The starting design is a 124-residue nanobody modelled against a bacterial DUF2459 domain-containing protein. All structures and binding effects described here are computed, and none is measured by experiment.

Target sequence: MVWLLPSGIAGAAFLYAIGLAWTGKQDLPEQRAVLFYLVRERWHTGIVLPRNVAERCFPEARHLPPSAWVDIGWGEADFYQTPGFDLRLALKAIFRHNRSVLRLAAVPADLQRFYGEGWLLPLCLDSLALQRLCLFLFHSVPRDSSGGAFLSSVHAGGWVRFYHARGTYWGLQTCNTWVARALRSAGLPLPWHGLVLAEQLFALAQRYRCPTSQ

Starting nanobody: QVQLVESGGGLVQPGGSLRLSCAASGFTLSDYSMGWFRQDPGKEREFVAALYGTGGSTAYADSVKGRFTISRDNAKNTLYLQMNNPKPEDTAVYYCARAWGNSGIRYGPYIDYWGQGTQVTVSS

Structure prediction before any mutation:
């Protein structure tokens, strides 16, 4: 068991690189692309889905007030659920192993006005790739026998909802690595380990930018 | 106990200047995204300006960009709105706001605390 851990990490990194090469070389069907966004904010990296898509991927999105978009993110339970910046919680999130939560946030139609200085990266997925992304999102949280997620907290009058999530948050397993893993599940060949900063994630994801239409 | 108290409102002539203040208590202002909203009677509050908690970046509504400046004094735990070259359409009650989260400062439903408001009147 002990000697498998180092081999497992190296093996996982190697399989990750092979998976990158595999996903990078596969042709995705172009028949029906769905536009969505990655968002980078100061303390948040998220996947912004059309409301109807978000409700199909993650049924709890139906509890949000009416909105055009839903922002979905994964983060450290204490820091992510705190409305302001708290340095002690930020350091705890990096240097300790912590519980995680999944955030659902209702977002109005004008993404640029809402996010302001945040960077929006348009991405497109066909229906098969989107289905894989949805499965990843759906299984990011533990669920009861009825398929429901476990609510952790509600904020902003119901516009922000947090659910207890799978996985441990720490310096090498962050909101950025979670987003990278989600995109990899959909077929985008991104590395996911070692993504400490949102800038690293967005630099790598930029090459998969969906041509903005018309 | 979180409190936001606006001051500095009043009558100003077009082309003049006015500075609004928002004294914050119960929290450290620089840890939060803060903003100014304004409201005409019978209308919903509209976004005016934001100052993001860390880094200090700012954002402005198009109608005030280049004329208004948001800033803060961390030692006094006070947020400011410098209103230069005000126009009659800037007449409103101005509210200091603290957002839940970073991006929510631009959107009223995300505001978790509001000040009481201060009237600004730009003479016509």

Residues are numbered sequentially along each chain, not by an antibody scheme. The nanobody's CDR3 loop makes most of the contacts. Its Trp100 sits against target Pro83, His155 and Val160, and its Ser103 hydrogen bonds to target Glu41. Its Tyr107, Pro109 and Tyr110 cover a hydrophobic patch around target Phe114 and Trp159. CDR1 meets the target loop from Pro83 to Phe85, while CDR2 reaches target Arg42 and Glu117.

Each design is made from, and compared with, the best one so far, called the parent sequence. Mutations carry forward only when they improve on it.

Q: Binder Gly104 grazes target Phe114, and binder Arg106 hydrogen bonds to the backbone of target Arg113. What do G104N and R106K do together?

A: The design scores far below the parent sequence and has no reliable pose. The loop may need glycine's flexibility, but the two mutations cannot be judged separately.

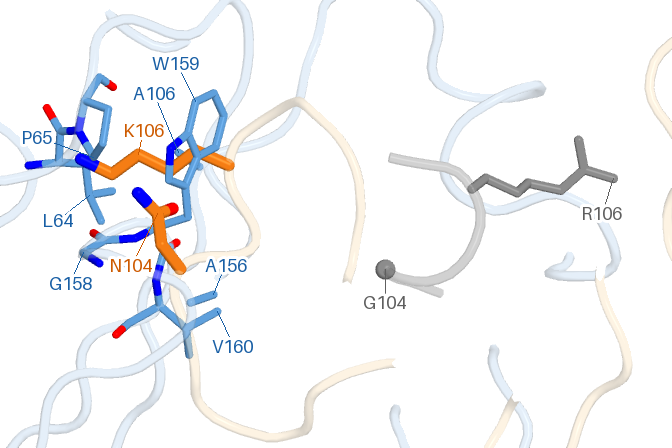
G104N and R106K are laid onto the parent's pose with target Ala106, Trp159 and Val160, showing old side chains in gray, new ones in orange and target residues in blue. Here and below, any dashes link polar atoms that lie close in one sampled model; only those that persist from model to model count as bonds in the text.

Q: Binder Tyr107 and Tyr110 both lie against target Phe114 and Trp159. How does the pair Y107I and Y110W fare?

A: It gives a poorer predicted binder. The tryptophan stays on the patch, but the isoleucine finds no lasting contact and the pose shifts. Removing one ring while enlarging another may spoil the fit.

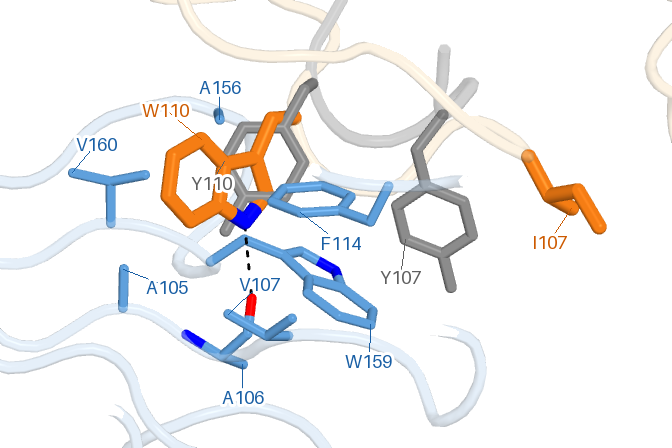
Y107I and Y110W are shown with target Ala106, Phe114 and Trp159.

Q: Binder Trp100 touches target Gln81, Pro83, Val160 and Phe162 and hydrogen bonds to target His155. What follows from W100Y?

A: This mutation is expected to enhance affinity, and it joins the parent sequence. Tyrosine keeps the bond to target His155 and trades target Gln81 and Phe162 for Ala156. Elsewhere, binder Tyr32 gains a hydrogen bond to the backbone of target Pro83, while binder Asp31 and Thr54 lose their backbone bonds. A smaller polar ring plausibly lets the loops settle more comfortably.

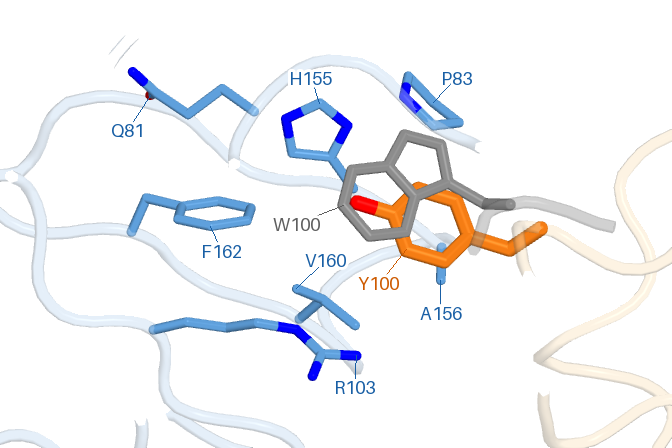
W100Y is shown with target Pro83, His155, Ala156 and Val160.

Q: Binder Arg106 now rests against target Arg113, bringing like charges close. What is the effect of R106T?

A: The design scores below the parent sequence. Threonine removes the repulsion and hydrogen bonds to the backbone of target Arg113, so local contacts do not explain the result. Packing lost elsewhere, including binder Tyr107 against that arginine, may contribute.

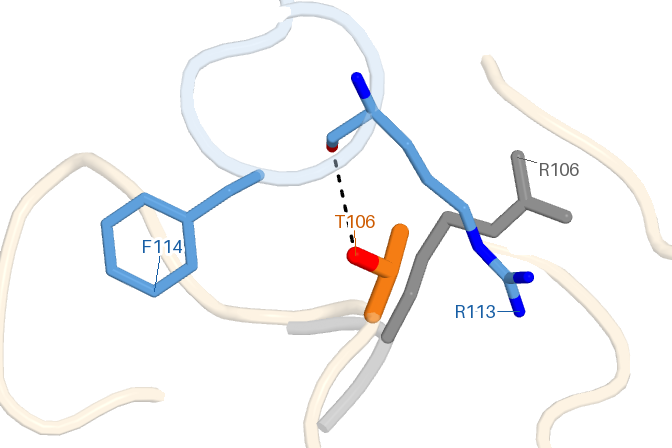
R106T appears beside target Arg113 and Phe114.

Q: Binder Tyr100 hydrogen bonds to target His155, and binder Tyr110 to the backbones of target Ala106 and Trp159. What if Y100F and Y110F remove both hydroxyls?

A: The pair is expected to reduce affinity. Both rings still pack, but those hydrogen bonds disappear. New backbone bonds to target Gly84 and Phe85 apparently do not compensate, which suggests that at least one hydroxyl matters.

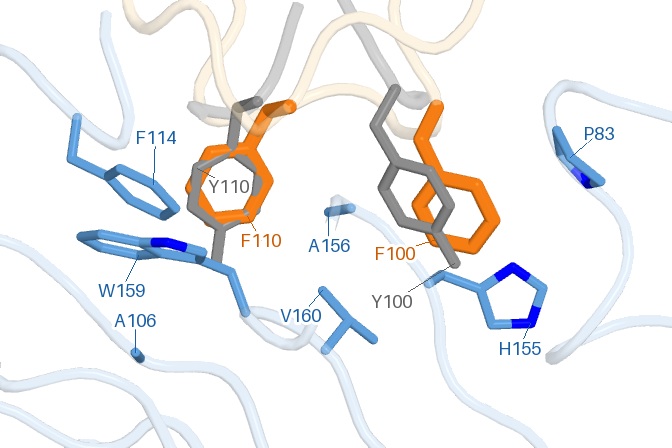
Y100F and Y110F are shown with target Ala106, His155 and Trp159.

Q: Binder Gly104 shares a backbone hydrogen bond with target Phe114, while binder Tyr107 touches target Pro108, Arg113 and Phe114. What comes of G104D with Y107F?

A: The result is a far poorer predicted binder. The aspartate forms a salt bridge with target Arg113, but the hydrogen bonds from binder Tyr100 and Ser103 to target His155 and Glu41 are lost. The new charge pair may come at the cost of the whole loop's fit.

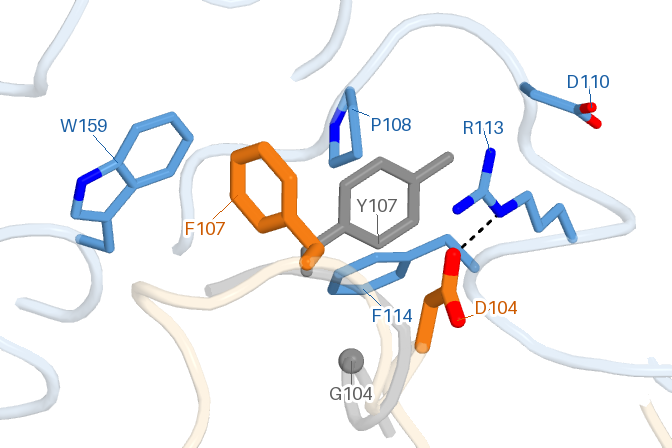
G104D and Y107F are drawn with target Pro108, Arg113 and Phe114.

Q: Binder Thr54 leans on target Arg42. How does T54G compare?

A: It scores below the parent sequence. Glycine hardly reaches the arginine, although binder Ser57 gains a hydrogen bond to target Glu117. Removing the side chain may leave CDR2 too flexible.

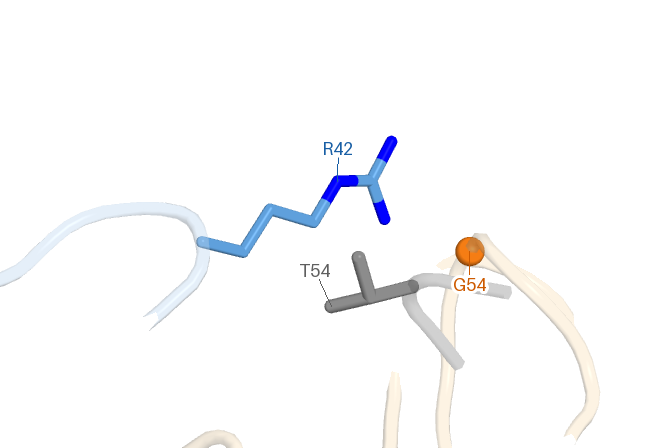
T54G is shown near target Arg42, with the old binder laid onto the new pose.

Q: Binder Tyr100 hydrogen bonds to target His155 and touches target Pro83, Ala156 and Val160, while binder Ser103 bonds to target Glu41. What about Y100I with S103T?

A: This design is a poorer predicted binder. Isoleucine retains only target Ala156, and threonine touches target Glu41 without a hydrogen bond. Either branched side chain could be an awkward fit for its site.

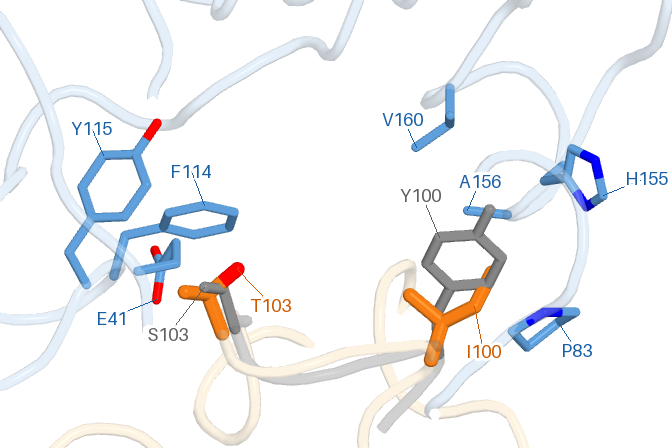
Y100I and S103T appear with target Glu41, Phe114, His155 and Ala156.

Q: Binder Tyr52 touches target Gly116, and binder Tyr100 lies against target His155 and Val160. What happens with Y52R and Y100K?

A: The design scores far below the parent sequence, and its placement is too uncertain to read contacts from. Lysine probably suits the largely nonpolar site of binder Tyr100 badly, though the arginine may share the blame.

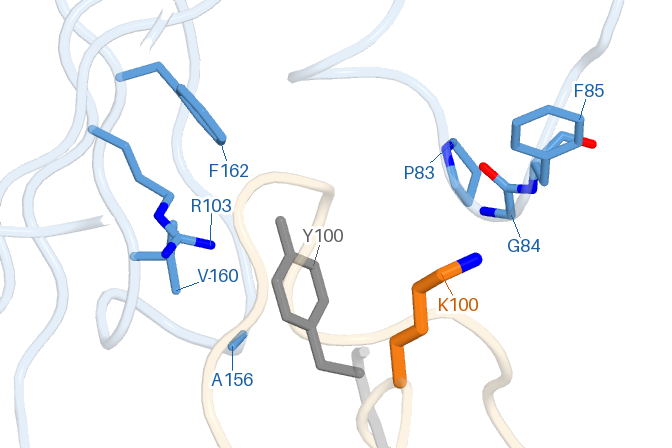
Y100K is shown with target Pro83, Ala156, Val160 and Phe162.

Q: Binder Tyr32 lies along target Pro83 and Gly84, bonding to the proline's backbone, and binder Pro109 meets target Trp159. How do Y32Q and P109Q change things?

A: They are expected to reduce affinity. Binder Gln109 still meets the tryptophan, but binder Gln32 only brushes the target loop, and the hydrogen bond to target His155 goes. Losing the ring's packing or the proline's rigidity could be responsible.

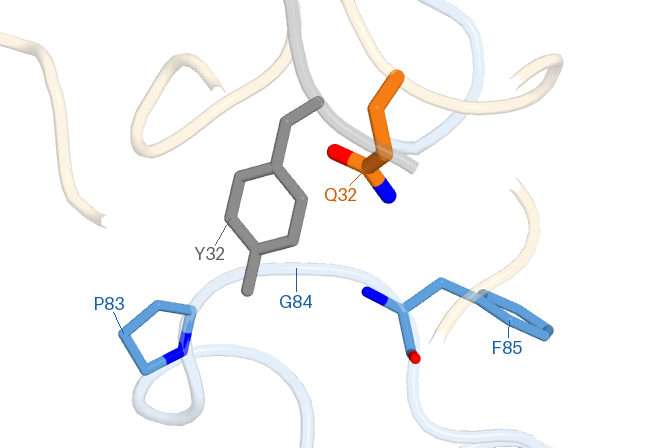
Y32Q is drawn beside target Pro83, Gly84 and Phe85.

Q: Binder Tyr100 sits by target His155, and binder Tyr110 among target Phe114, Ala156, Trp159 and Val160. Where do Y100W and Y110G lead?

A: They yield a far poorer predicted binder with no dependable pose. Tryptophan at binder position 100 is compatible with docking in the starting design, so stripping away the side chain at 110 is the likelier main cause.

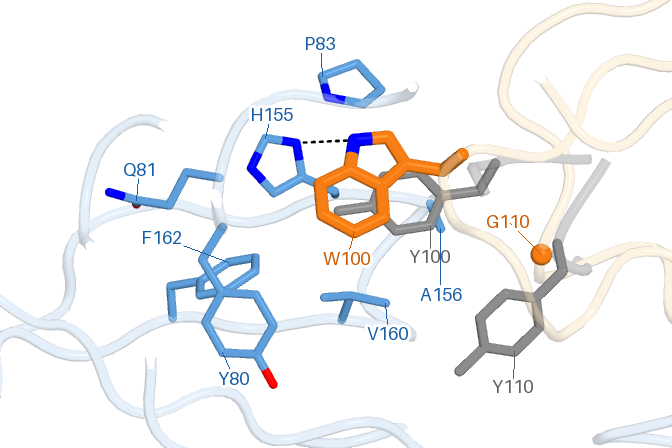
Y100W and Y110G are shown with target Pro83, His155 and Val160.

Q: Binder Thr54 contacts target Arg42 in the parent sequence. What does T54S do?

A: It scores about level with the parent sequence, which stays unchanged. Serine only skims target Glu41 and Arg42, so close packing on the arginine seems dispensable. Set beside T54G, this suggests that a small hydroxyl-bearing side chain is enough, perhaps because it steadies the loop.

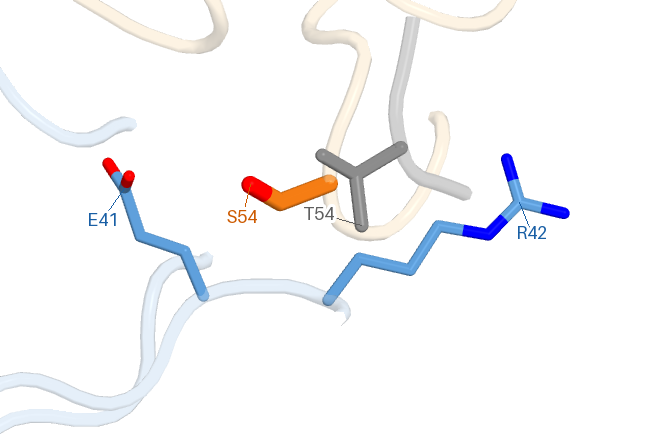
T54S appears with target Glu41 and Arg42.

Q: Binder Ser103 hydrogen bonds to target Glu41, and binder Tyr110 to the target backbone at Ala106 and Trp159. How do S103V and Y110P fare?

A: They are expected to reduce affinity sharply, and no trustworthy pose emerges. Neither new side chain can form those bonds, and proline may also distort CDR3.

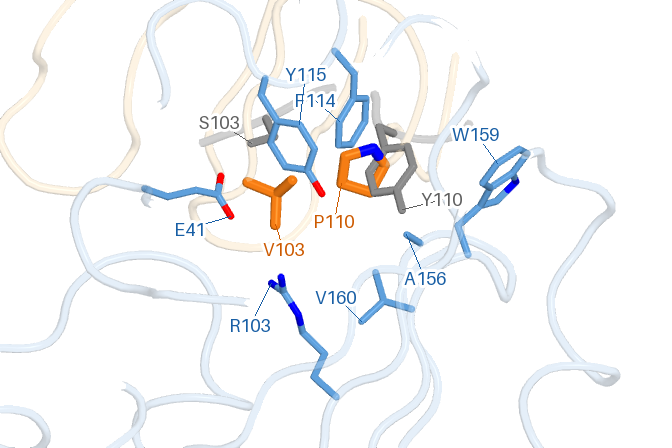
S103V and Y110P are drawn with target Glu41, Phe114 and Trp159.

Q: Binder Asp31 touches target Phe85, while binder Tyr110 rests on target Phe114, Trp159 and Val160. What results from D31F with Y110K?

A: This design scores far below the parent sequence and cannot be placed with confidence. A charged lysine in the hydrophobic patch is a plausible cause, although its effect is not isolated.

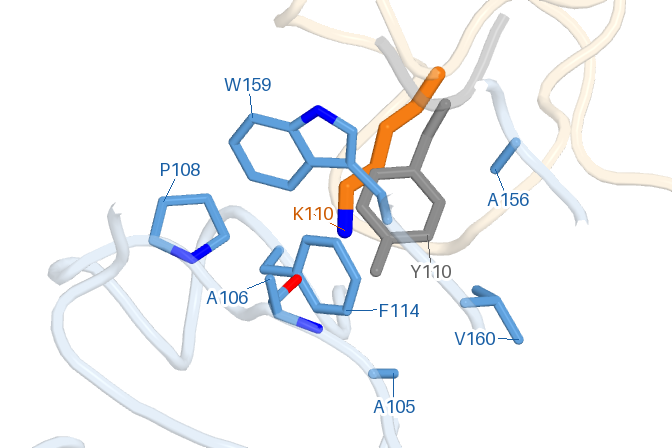
Y110K is laid onto the parent's pose with target Phe114, Trp159 and Val160.

Q: Binder Ser103 sits against target Phe114 and Tyr115 and bonds to the acidic target Glu41. What is the effect of S103R?

A: The design is a poorer predicted binder. The new arginine forms salt bridges with target Glu41 and Asp71, but it also approaches the target's own Arg103, and binder Tyr32 and Thr54 lose contacts. Repulsion and bulk probably outweigh the salt bridges.

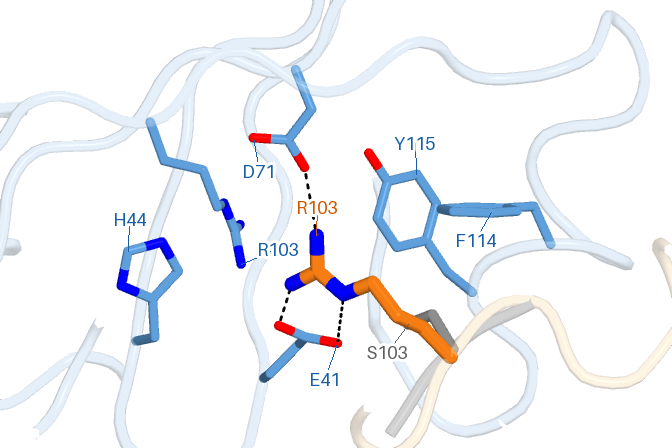
S103R is shown with target Glu41, Asp71, Arg103 and Phe114.

Q: Binder Gly104 bonds to target Phe114 through its backbone, and binder Tyr110 packs against the same residue. What do G104N and Y110G produce?

A: They produce a far poorer predicted binder whose pose is uncertain. Each mutation has already appeared in another design with that outcome, so altered loop shape, lost aromatic packing or both may be at work.

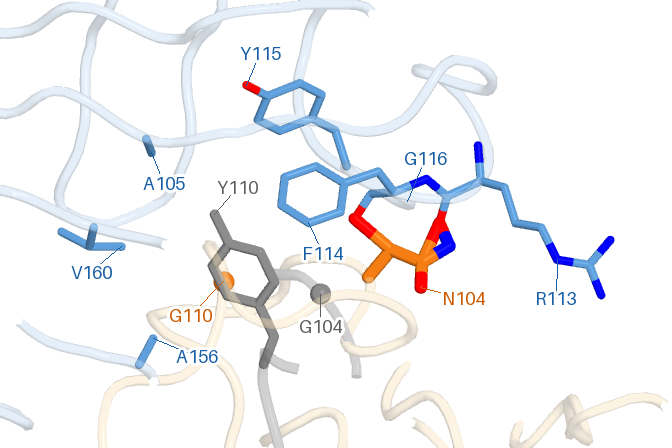
G104N and Y110G appear with target Arg113, Phe114 and Val160.

Q: Binder Asp31 lies against the ring of target Phe85. How does D31I compare?

A: It scores below the parent sequence. Isoleucine touches the same phenylalanine and finds no new partner. Binder Tyr100 loses its bond to target His155 and binder Tyr110 its contact with target Ala156, so the cost may be indirect.

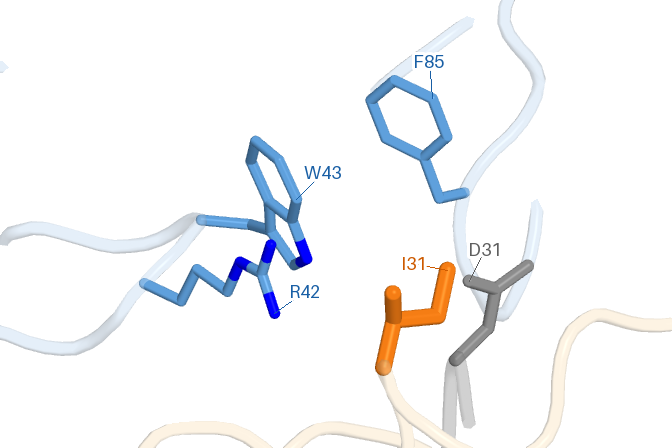
D31I is drawn with target Arg42, Trp43 and Phe85.

Q: Binder Tyr32 covers target Pro83 and Gly84 and hydrogen bonds to the proline's backbone, while binder Tyr52 touches target Gly116. What happens with Y32F and Y52V?

A: The design is a better predicted binder and becomes the parent sequence. Phenylalanine keeps the packing without the hydrogen bond, and valine only grazes target Glu117. Binder Asp31 and Arg106 regain bonds to the backbones of target Phe85 and Arg113, though some packing elsewhere is lost. Trimming these side chains may let the loops seat better, but neither mutation can take the credit alone.

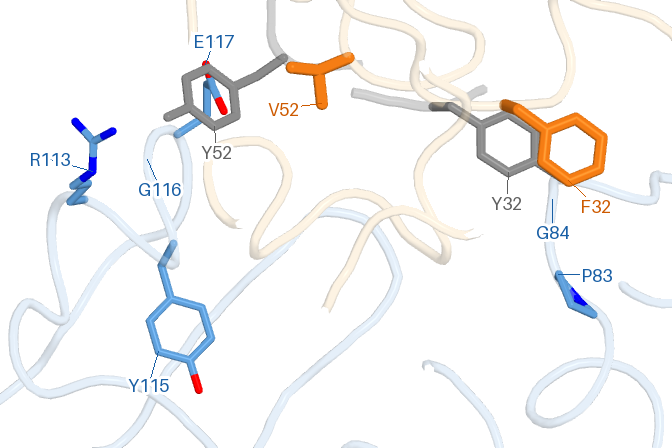
Y32F and Y52V are shown with target Pro83, Gly84, Gly116 and Glu117.

The best design overall carries Y32F, Y52V and W100Y. It is a far better predicted binder than the starting design, and its interface is modelled with confidence.

Final nanobody: QVQLVESGGGLVQPGGSLRLSCAASGFTLSDFSMGWFRQDPGKEREFVAALVGTGGSTAYADSVKGRFTISRDNAKNTLYLQMNNPKPEDTAVYYCARAYGNSGIRYGPYIDYWGQGTQVTVSS

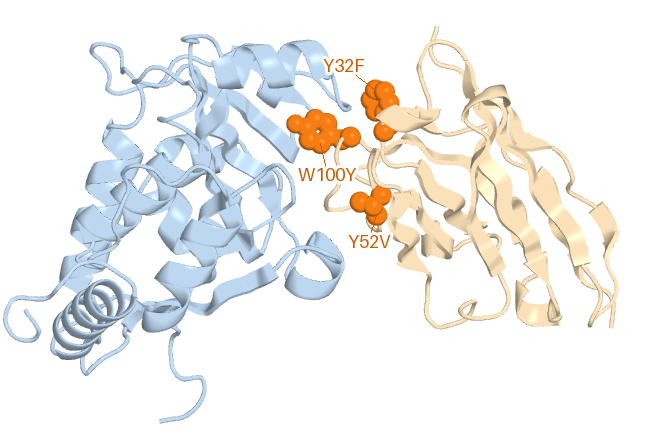
The whole final complex shows the target in pale blue and the binder in pale orange, with the side chains changed by Y32F, Y52V and W100Y as orange spheres.

Against this target, the predictions favor an interface carried by aromatic residues in CDR3. Binder Tyr110 packs against target Phe114, Trp159 and Val160 while hydrogen bonding to the target backbone, and binder Tyr107 and Pro109 extend that patch. Every design replacing Tyr110 scores lower, though each also carries another mutation. At binder position 100, tyrosine is favored over tryptophan for the site around target His155, Ala156 and Val160. Its hydrogen bond to the histidine is absent from the final model, so fit may matter more than that bond.

The predictions also favor a small, polar Ser103 in the binder facing target Glu41, with Gly104 and Arg106 retained beside it. In the binder's other loops, they favor Asp31, an aromatic ring at 32 against target Pro83 and Gly84, and threonine or serine at 54. Valine serves at 52 when paired with phenylalanine at 32. They disfavor designs that put charged, aliphatic or tiny residues in place of the CDR3 rings, or that gain a salt bridge while disturbing the contacts around it.